Client: The target is the addiction module toxin RelE from Anaerolineae bacterium.
Target sequence: MSYKVVLASSFKKCVKRLKKRYPRVNKDVTEVVHELVIDPTIGAVIPGGEGTRKIRVRNSDAGKGKRGGYRLIYFVSEGREPLIYLLLLYSKADQSDVTQQELSALLAEISGDLEA
Starting antibody, heavy then light chain, each numbered sequentially: VH: EVQLQQPGPVLVKPGASVRMSCKASGYTFTKHNINWVKQSHGKSLEWIGIIYTKSGEAKYNQKFKGKATLTVDTSSSTAYMELNSLTSEDSAVYYCTRNMRFPGSQIILDYWGQGTSVTVSS VL: DVVLTQTPLSLPVNIGDQASISCKSTKSKLKNPRSGEPDWYLQKPGQSPQLLIYLDLFQASGVPDRFSGSGSGTDFTLKISRVEAEDLGVYYCFQDGPTPTFGSGTKLEIK

A model of the two together, with the target as the first chain:
């Protein structure tokens, strides 16, 4: 199944902010997105996240190996057009987890697409 | 090194047909689709269509249905475009361009041929 | 039908200037970002187009970090933080949609 990638507004804002500190963030994200297009189920389902998934992204600009990496929050739509929505990106240095309220807001951002 | 080789300029008469090639090298041909793009002199770029190199199926911009025919020969790693019933409006540079594998069905054009200039003489 | 309008049509700059090129689409149906996130291509004089940015955000291989995309909805911008001589040419935005469409083009040229 061929997936198309959809960038949520919140995701784009996060990447823009992170790029100021981590110049290679776009390349790091691209590597994981290539894997997601092949198998979108490789990220862990977030409990209570209404189908959202979380996957680890290497931070190639961090000096402390993979422990200072990013987390990518995404949603897979299997409808008539298979889509992968990239919802949120954060550094583990800035944020340890994502709340259910944050997840609901991200899903509301794309809810018009999901109802079709 | 990824390369898409296209023939040099061609001069054709109105009403004729032309078939142009796009020879791919430096990658696995069937892992990437091929798109075709028209550039008229002094004008923007127009997407003509995509040929799915693994299946041989094509999809076209509605404007070019009936005008263009896209085919592939996987044994020679070559894509082809035929333009029929040529008029002066078909005079342009025609590019073949490779679709980035990553999105599958998303059209992202990561490598381009040098283009074939087609001139339809009056 | 989607029309991509780029402004300005011509952008004269000095080497070292920052440059911004706008791409606006006439259609934004729902929050379908596929119709909104452009790719950006540069066509240098006498050359074929080359991919710079895809899906508004991702740099193609070998593209310098001075190129960046931004925007949302129907309004997108390509920025060049410090223009170099090799950046001169015509820039096109492109959207994948029901009919994939190129923008009208913006010529970046020396003052």
């Amino acid at each position: 199944m061929s997936y198309k990638v959809v960038l949520a507004s919140s995701f784009k804002k996060c990447v823009k902010r992170l790029k100021k500190r981590y110049p290679r963030v776009n390349k790091d994200v691209t590597e994981v997105v290539h894997e997601l297009v092949i198998d979108p189920t490789i990220g862990a389902v977030i409990p209570g996240g209404e189908g959202t998934r979380k996957i680890r992204v290497r931070n190639s600009d961090a000096g402390k190996g993979k422990r200072g990496g990013y987390r990518l929050i995404y949603f897979v739509s299997e409808g008539r057009e298979p889509l992968i929505y990239l919802l949120l990106l954060y550094s583990k240095a800035d944020q340890s987890d994502v709340t259910q309220q944050e997840l609901s807001a991200l899903l509301a951002e794309i809810s018009g697409d999901l109802e079709a | 090194e990824v390369q898409l080789q296209q023939p040099g300029p061609v001069l054709v008469k109105p009403g004729a047909s032309v078939r142009m090639s796009c020879k791919a090298s430096g990658y696995t041909f069937t892992k990437h689709n091929i798109n075709w793009v028209k550039q008229s002199h002094g004008k923007s770029l127009e997407w003509i269509g995509i040929i799915y190199t693994k299946s041989g199926e094509a999809k076209y911009n509605q404007k070019f249905k009936g005008k263009a025919t896209l085919t592939v020969d996987t044994s020679s790693s070559t894509a082809y475009m035929e333009l029929n019933s040529l008029t002066s409006e078909d005079s342009a540079v025609y590019y073949c361009t490779r679709n980035m594998r990553f999105p599958g069905s998303q059209i992202i054009l990561d490598y381009w041929g040098q283009g074939t200039s087609v001139t339809v003489s009056s | 039908d989607v029309v991509l309008t780029q402004t300005p049509l011509s952008l004269p700059v000095n080497i070292g200037d920052q440059a911004s090129i706008s791409c606006k689409s006439t259609k934004s149906k729902l929050k379908n970002p596929r119709s909104g996130e452009p790719d950006w291509y540069l066509q240098k004089p006498g050359q074929s187009p080359q991919l710079l940015i895809y899906l508004d955000l991702f740099q193609a291989s070998g593209v310098p970090d001075r190129f960046s995309g931004s925007g949302s909805g129907t309004d997108f911008t390509l920025k060049i933080s410090r223009v170099e001589a090799e950046d001169l040419g015509v820039y096109y935005c492109f959207q994948d949609g029901p009919t994939p469409t190129f923008g009208s083009g913006t010529k970046l040229e020396i003052k």
The structures and outcomes discussed here are all computed by a structure prediction model, and no experiment has tested them. The first candidate combines three edits to this parent: heavy Gly104 to Pro in CDR-H3, light Leu30 to Ile in CDR-L1 and light Leu57 to Tyr in CDR-L2. How does it fare?

Consultant: It is predicted to be strongly deleterious, so the parent stays as it is. In the parent, light Leu57 lies against the target's Leu7 and Val15, and its backbone hydrogen-bonds to the target's Asn26. Heavy Gly104 and light Leu30 have only slight contact with the target. The model gives no reliable placement for the edited antibody, so the contacts cannot say which edit does the harm.

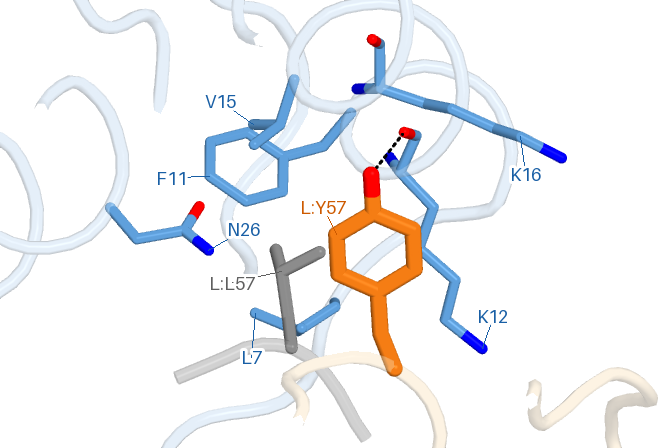
Close-up of light Leu57 to Tyr, with the old side chain in gray, the new one in orange and target residues, including Leu7, Val15 and Asn26, in blue. Throughout, dashed lines are the polar contacts of just the one model drawn; the text follows the consensus of the predictions, so the two can differ.

Client: What about a single edit to that parent, light Leu55 to Asp in CDR-L2?

Consultant: The predicted effect is strongly negative, and the parent is kept. Leu55 makes only light contact with the target's Val5 and Leu7, yet this edit alone costs the model its confident placement. A likely reason is that Asp brings a negative charge to a spot facing two hydrophobic side chains.

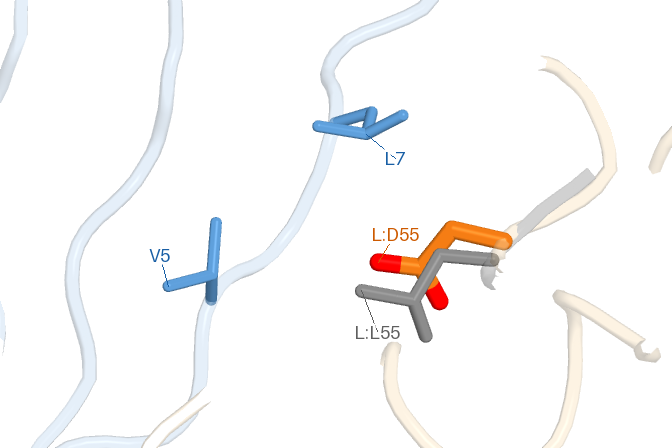
Close-up of light Leu55 to Asp near the target's Val5 and Leu7.

Client: The next candidate carries heavy Phe102 to Tyr and heavy Gln106 to Asn, both in CDR-H3, plus light Leu30 to Phe in CDR-L1. Where does it land?

Consultant: This one is predicted to be beneficial, and all three edits pass into the parent. Heavy Phe102 touches the target's Val33 and His34; Tyr keeps the His34 contact and adds a hydrogen bond to it, which its hydroxyl makes possible. Asn106 still rests on Lys4 and, like Gln, hydrogen-bonds through its side chain to the backbone of Val5. Light Phe30 has no lasting contact with the target. The three edits arrive together, so their shares of the gain are unknown.

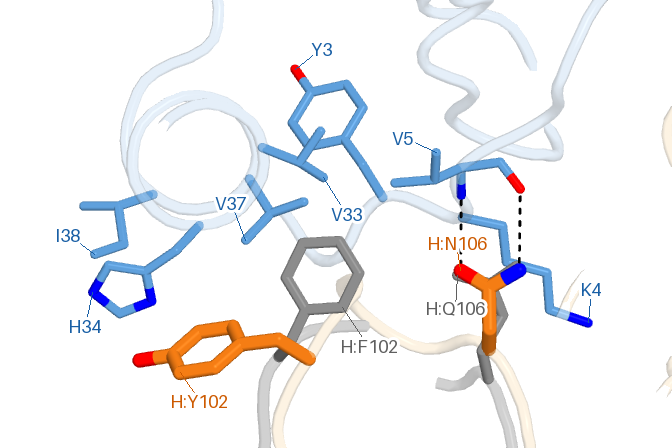
Close-up of heavy Phe102 to Tyr and heavy Gln106 to Asn, with target residues including Lys4, Val5, Val33 and His34.

Client: With Asn106 now in the parent, what does heavy Asn106 to Arg do?

Consultant: It is predicted to weaken binding by a large margin, and Asn106 stays. Asn sits on the target's Lys4 and bonds to the backbone of Val5, whereas Arg leaves no dependable placement. Arg is larger and positively charged, so it is probably a poor neighbor for Lys4.

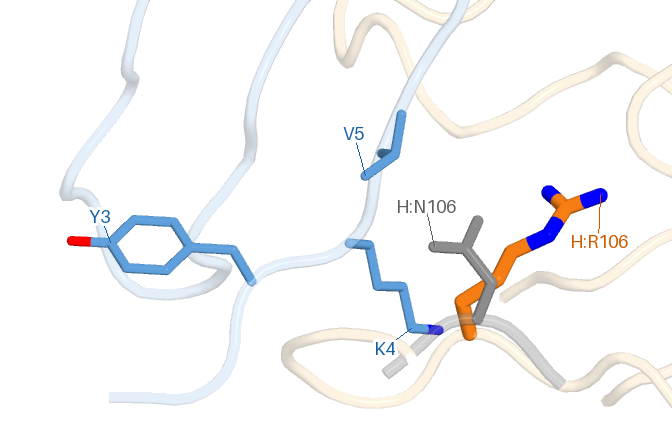
Close-up of heavy Asn106 to Arg, laid onto the parent's pose, with the target's Tyr3, Lys4 and Val5.

Client: And heavy Tyr102 to Arg, on its own?

Consultant: The edit is predicted to be deleterious, though less severely, and the parent keeps Tyr102. Tyr both touches and hydrogen-bonds to the target's His34; Arg holds no stable contact with the target at all. Losing the aromatic ring probably matters here.

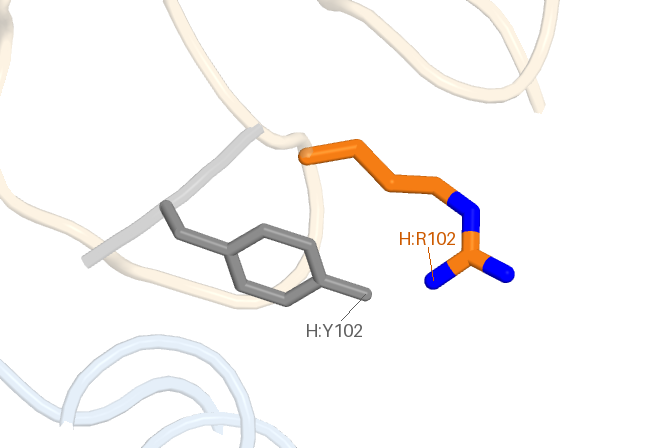
Close-up of heavy Tyr102 to Arg, with no target residue near enough to be drawn.

Client: Now three light-chain edits together: Glu37 to Val in CDR-L1, and Leu55 to Tyr and Leu57 to Tyr in CDR-L2. What is the prediction?

Consultant: Strongly deleterious; none of them is carried forward. In the parent, Glu37 lies against the target's Leu7, Leu55 lightly meets Val5 and Leu7, and Leu57 spans Leu7, Phe11, Lys12, Val15 and Lys16. The edited version has no trustworthy placement, so the blame cannot be divided among the edits.

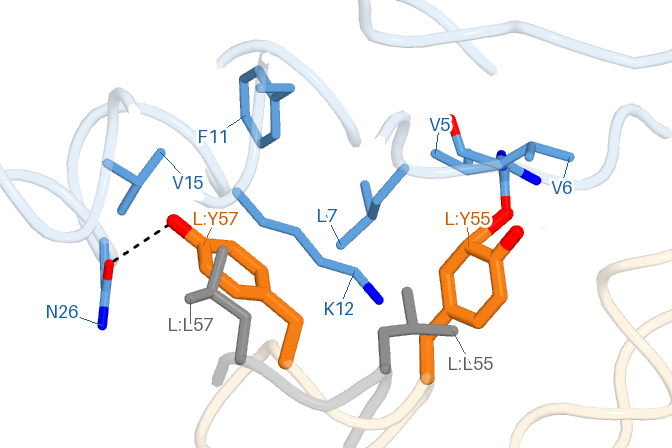
Close-up of light Leu55 to Tyr and light Leu57 to Tyr, with target residues including Val5, Leu7, Phe11 and Val15.

Client: Does light Leu55 to Ser, alone, behave differently from the earlier Asp?

Consultant: No, the predicted effect is again strongly negative, and Leu55 remains. Ser keeps a faint touch on the target's Leu7 but loses Val5. Being smaller and polar, it probably offers these hydrophobic residues too little. Since Ser is uncharged, charge cannot be the only problem at this position.

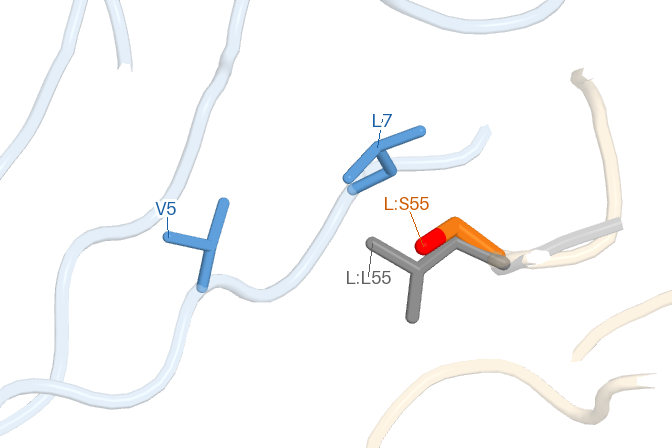
Close-up of light Leu55 to Ser beside the target's Val5 and Leu7.

Client: What happens with light Glu37 to Gln in CDR-L1?

Consultant: It is predicted to strengthen binding, and Gln37 joins the parent. Glu37 only lies against the target's Leu7, while the Gln side chain hydrogen-bonds to the backbone of both Val5 and Leu7. Similar size without the negative charge seems to suit this spot. Elsewhere, the backbone of heavy Ser105 gains a bond to Lys4, and the light Lys31 side chain gains one to the backbone of Gly112.

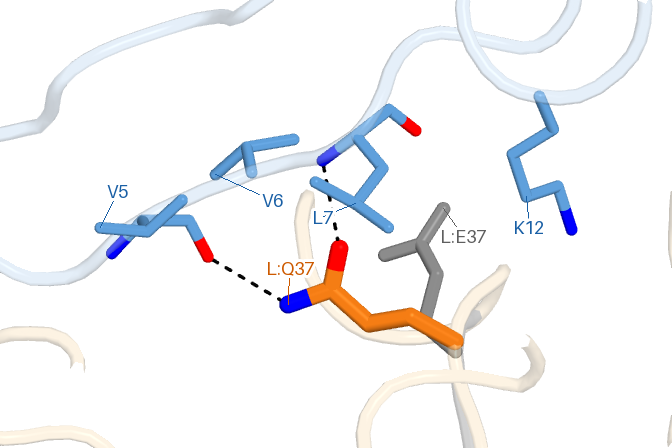
Close-up of light Glu37 to Gln, with the target's Val5, Val6, Leu7 and Lys12.

Client: The following candidate combines heavy Ser105 to Gly in CDR-H3, light Pro33 to Asp in CDR-L1 and light Leu57 to Ile in CDR-L2. How does it compare with the parent?

Consultant: It is predicted to be deleterious, so the parent is unchanged. Gly105 keeps a backbone-to-backbone bond with the target's Tyr3 but loses the Ser side chain's bonds to Ser2 and Tyr3, and the backbone bond to Lys4. Pro33 touches Val6 and Leu83; Asp has no steady contact. Ile57 retains most of Leu57's contacts, including the backbone bond to Asn26. The charged Asp is a plausible culprit near those hydrophobic residues, but this candidate does not isolate it.

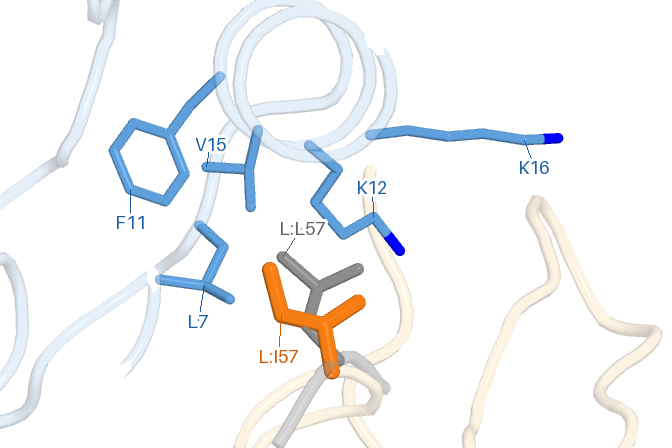
Close-up of light Leu57 to Ile, with the target's Leu7, Phe11, Lys12, Val15 and Lys16.

Client: Next come heavy Asn106 to Phe and heavy Ile107 to Lys in CDR-H3, with light Pro33 to Asn in CDR-L1. What is their combined effect?

Consultant: Strongly negative, by prediction, and the parent holds. Phe106 still covers the target's Lys4 and Val5 but, having no polar group on its side chain, gives up the bond to Val5's backbone. Lys107 finds no lasting contact. Asn33 swaps Val6 and Leu83 for Glu109, bonding to its backbone. The whole pose shifts, and the edits cannot be separated.

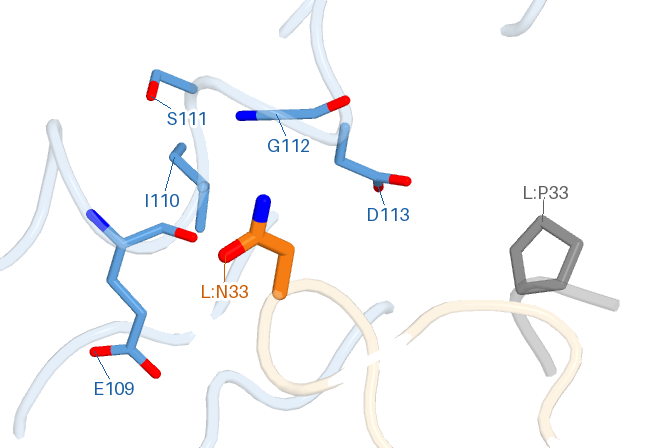
Close-up of light Pro33 to Asn, with target residues including Glu109, Gly112 and Asp113.

Client: How about heavy Tyr102 to Leu, light Asp56 to Glu and light Leu57 to Arg, the last two in CDR-L2?

Consultant: This candidate is predicted to be far weaker than the parent, which stays. Tyr102 leaves the target's His34, with Leu only grazing Leu114. Asp56 gives up its salt bridge with Lys12, and Leu57 its contacts with Leu7, Lys12, Val15 and Lys16. The antibody adopts a different pose, so these losses may follow from the move rather than from any one edit.

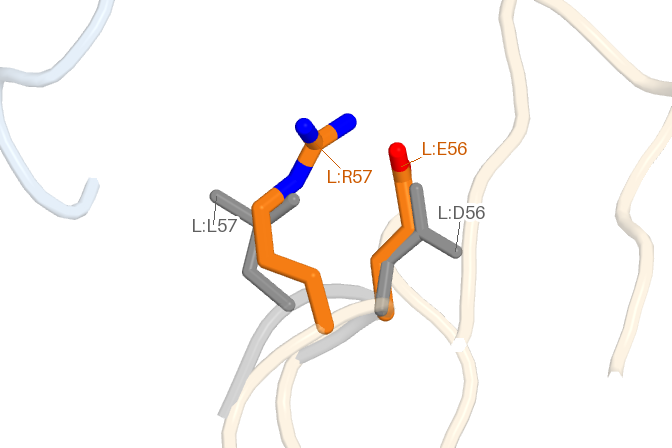
Close-up of light Leu57 to Arg and light Asp56 to Glu, with no target residue near enough to be drawn.

Client: And light Lys31 to Asn in CDR-L1, with Asp56 to Glu and Phe58 to Asn in CDR-L2?

Consultant: Strongly deleterious, according to the prediction; the parent stands. Asn31 loses the Lys side chain's bond to the backbone of the target's Gly112. Glu56 keeps the salt bridge with Lys12, and Asn58 hydrogen-bonds to Asn26 where Phe58 merely touches it. So the local contacts do not account for the size of the drop, although the pose shifts and heavy Tyr102 loses His34.

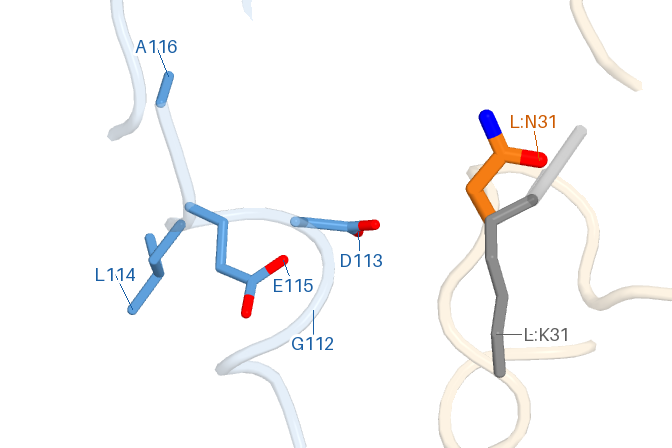
Close-up of light Lys31 to Asn, with target residues including Gly112, Asp113 and Ala116.

Client: What does the model make of heavy Asn106 to Glu, light Gln37 to Arg and light Phe58 to Trp?

Consultant: It predicts a large loss, and nothing is carried forward. Glu106 drops the bond to the target's Val5 backbone, and Arg37 drops those to Val5 and Leu7. Trp58 reaches more of the target than Phe does, including Val15, Lys19 and Val29, so wider contact there does not rescue the candidate. Which edit weighs most remains open.

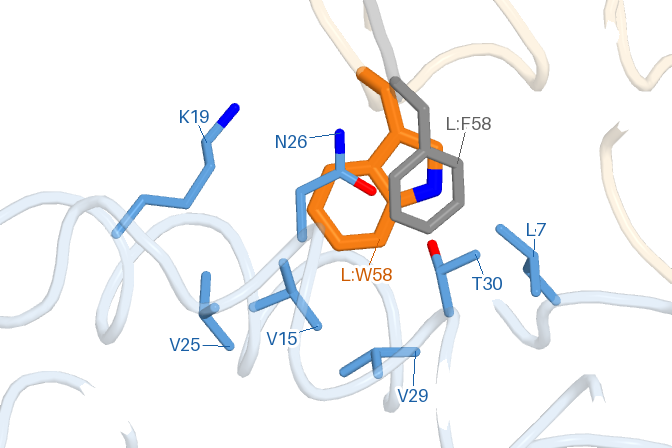
Close-up of light Phe58 to Trp, with target residues including Val15, Lys19, Asn26 and Val29.

Client: Heavy Ser105 to Gly and light Leu57 to Ile return, now with heavy Gly104 to Gln in CDR-H3. What is the outcome?

Consultant: The trio is predicted to be beneficial, and all three edits enter the parent. Gln104 has only a glancing contact with the target's Ser2. Gly105 keeps its backbone bond to Lys4 but loses the bonds to Ser2 and Tyr3. Ile57 still meets Leu7 and Val15 and keeps the backbone bond to Asn26. Heavy Tyr102 trades its His34 hydrogen bond for contact with Ile38, while light Leu55 reaches Val5 and light Phe58 reaches Leu7. Bonds are both lost and gained, so the contacts do not clearly explain the improvement.

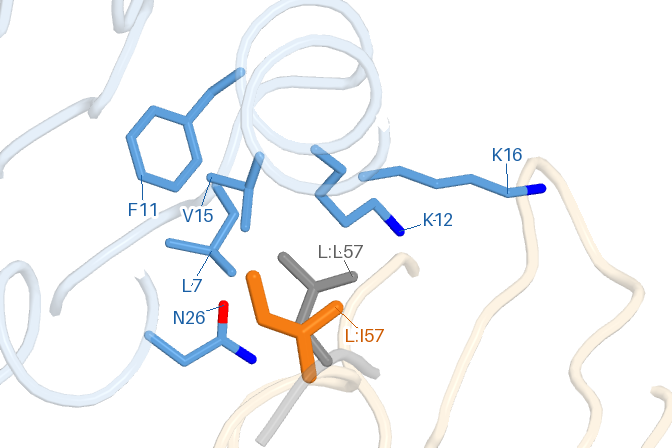
Close-up of light Leu57 to Ile, with target residues including Leu7, Val15 and Asn26.

Client: On this new parent, what does light Phe58 to Tyr do alone?

Consultant: It is predicted to be highly deleterious, and Phe58 stays. Phe touches the target's Leu7, Asn26, Val29 and Thr30; Tyr keeps only Asn26. The added polar hydroxyl probably suits this largely hydrophobic patch poorly. A new salt bridge between light Asp96 and Lys4 does not make up for it.

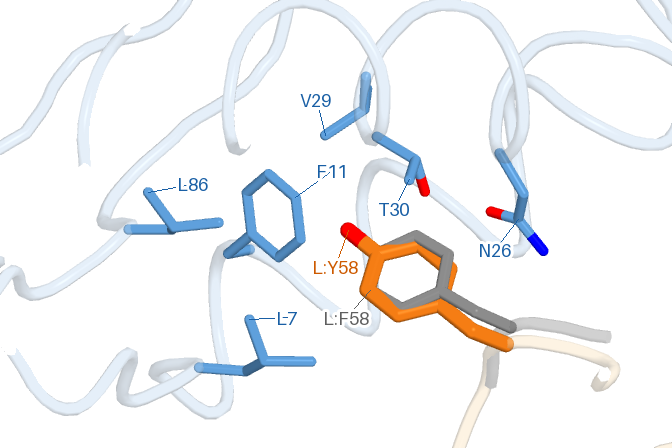
Close-up of light Phe58 to Tyr, with target residues including Leu7, Asn26, Val29 and Thr30.

Client: Which design is best overall?

Consultant: The parent just used, with heavy Tyr102, Gln104, Gly105 and Asn106 and light Phe30, Gln37 and Ile57. It is predicted to bind far better than the starting antibody.
Best design, heavy then light chain: VH: EVQLQQPGPVLVKPGASVRMSCKASGYTFTKHNINWVKQSHGKSLEWIGIIYTKSGEAKYNQKFKGKATLTVDTSSSTAYMELNSLTSEDSAVYYCTRNMRYPQGNIILDYWGQGTSVTVSS VL: DVVLTQTPLSLPVNIGDQASISCKSTKSKFKNPRSGQPDWYLQKPGQSPQLLIYLDIFQASGVPDRFSGSGSGTDFTLKISRVEAEDLGVYYCFQDGPTPTFGSGTKLEIK

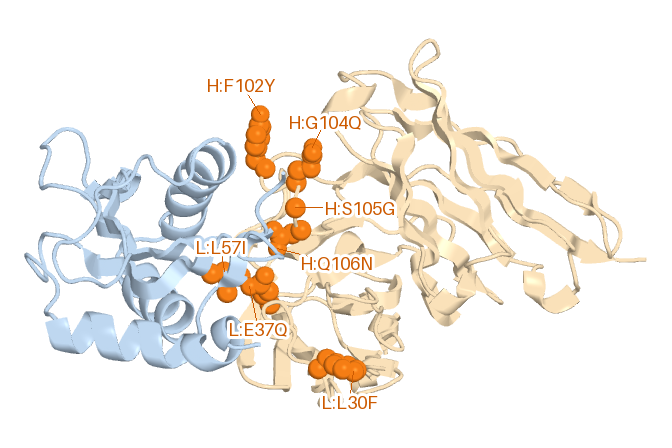
The whole final complex, with the target in pale blue, the antibody in pale orange and the side chains that differ from the start as orange spheres.

Client: What, then, does this target want from a binder?

Consultant: The predictions favor a hydrophobic light-chain CDR-L2 against the target's Leu7, Val15 and Val29. Position 55 wants Leu: Asp and Ser each fail alone. Position 58 wants Phe, since even Tyr fails alone. Position 57 accepts Leu or Ile; Tyr and Arg appear only in failing combinations, so the case against them is weaker. Asp56 pairs with Lys12, and whether Glu could replace it is unresolved.

In CDR-L1, neutral Gln37 is favored over Glu for bonding to the backbone of Val5 and Leu7. Pro33 looks worth keeping, though Asp and Asn are tested there only alongside other edits. Arg34 forms a salt bridge with Glu81 in the final model, but no edit tests it.

On the heavy chain, position 102 favors an aromatic residue near His34, with Arg worse alone. Position 106 favors a small polar side chain such as Asn, which meets Lys4 and bonds to Val5's backbone; Arg there is strongly disfavored. Gln104 and Gly105 are acceptable together with Ile57, but their separate merits are unknown. Above all, the predictions advise against placing polar or charged groups at light positions 55 and 58.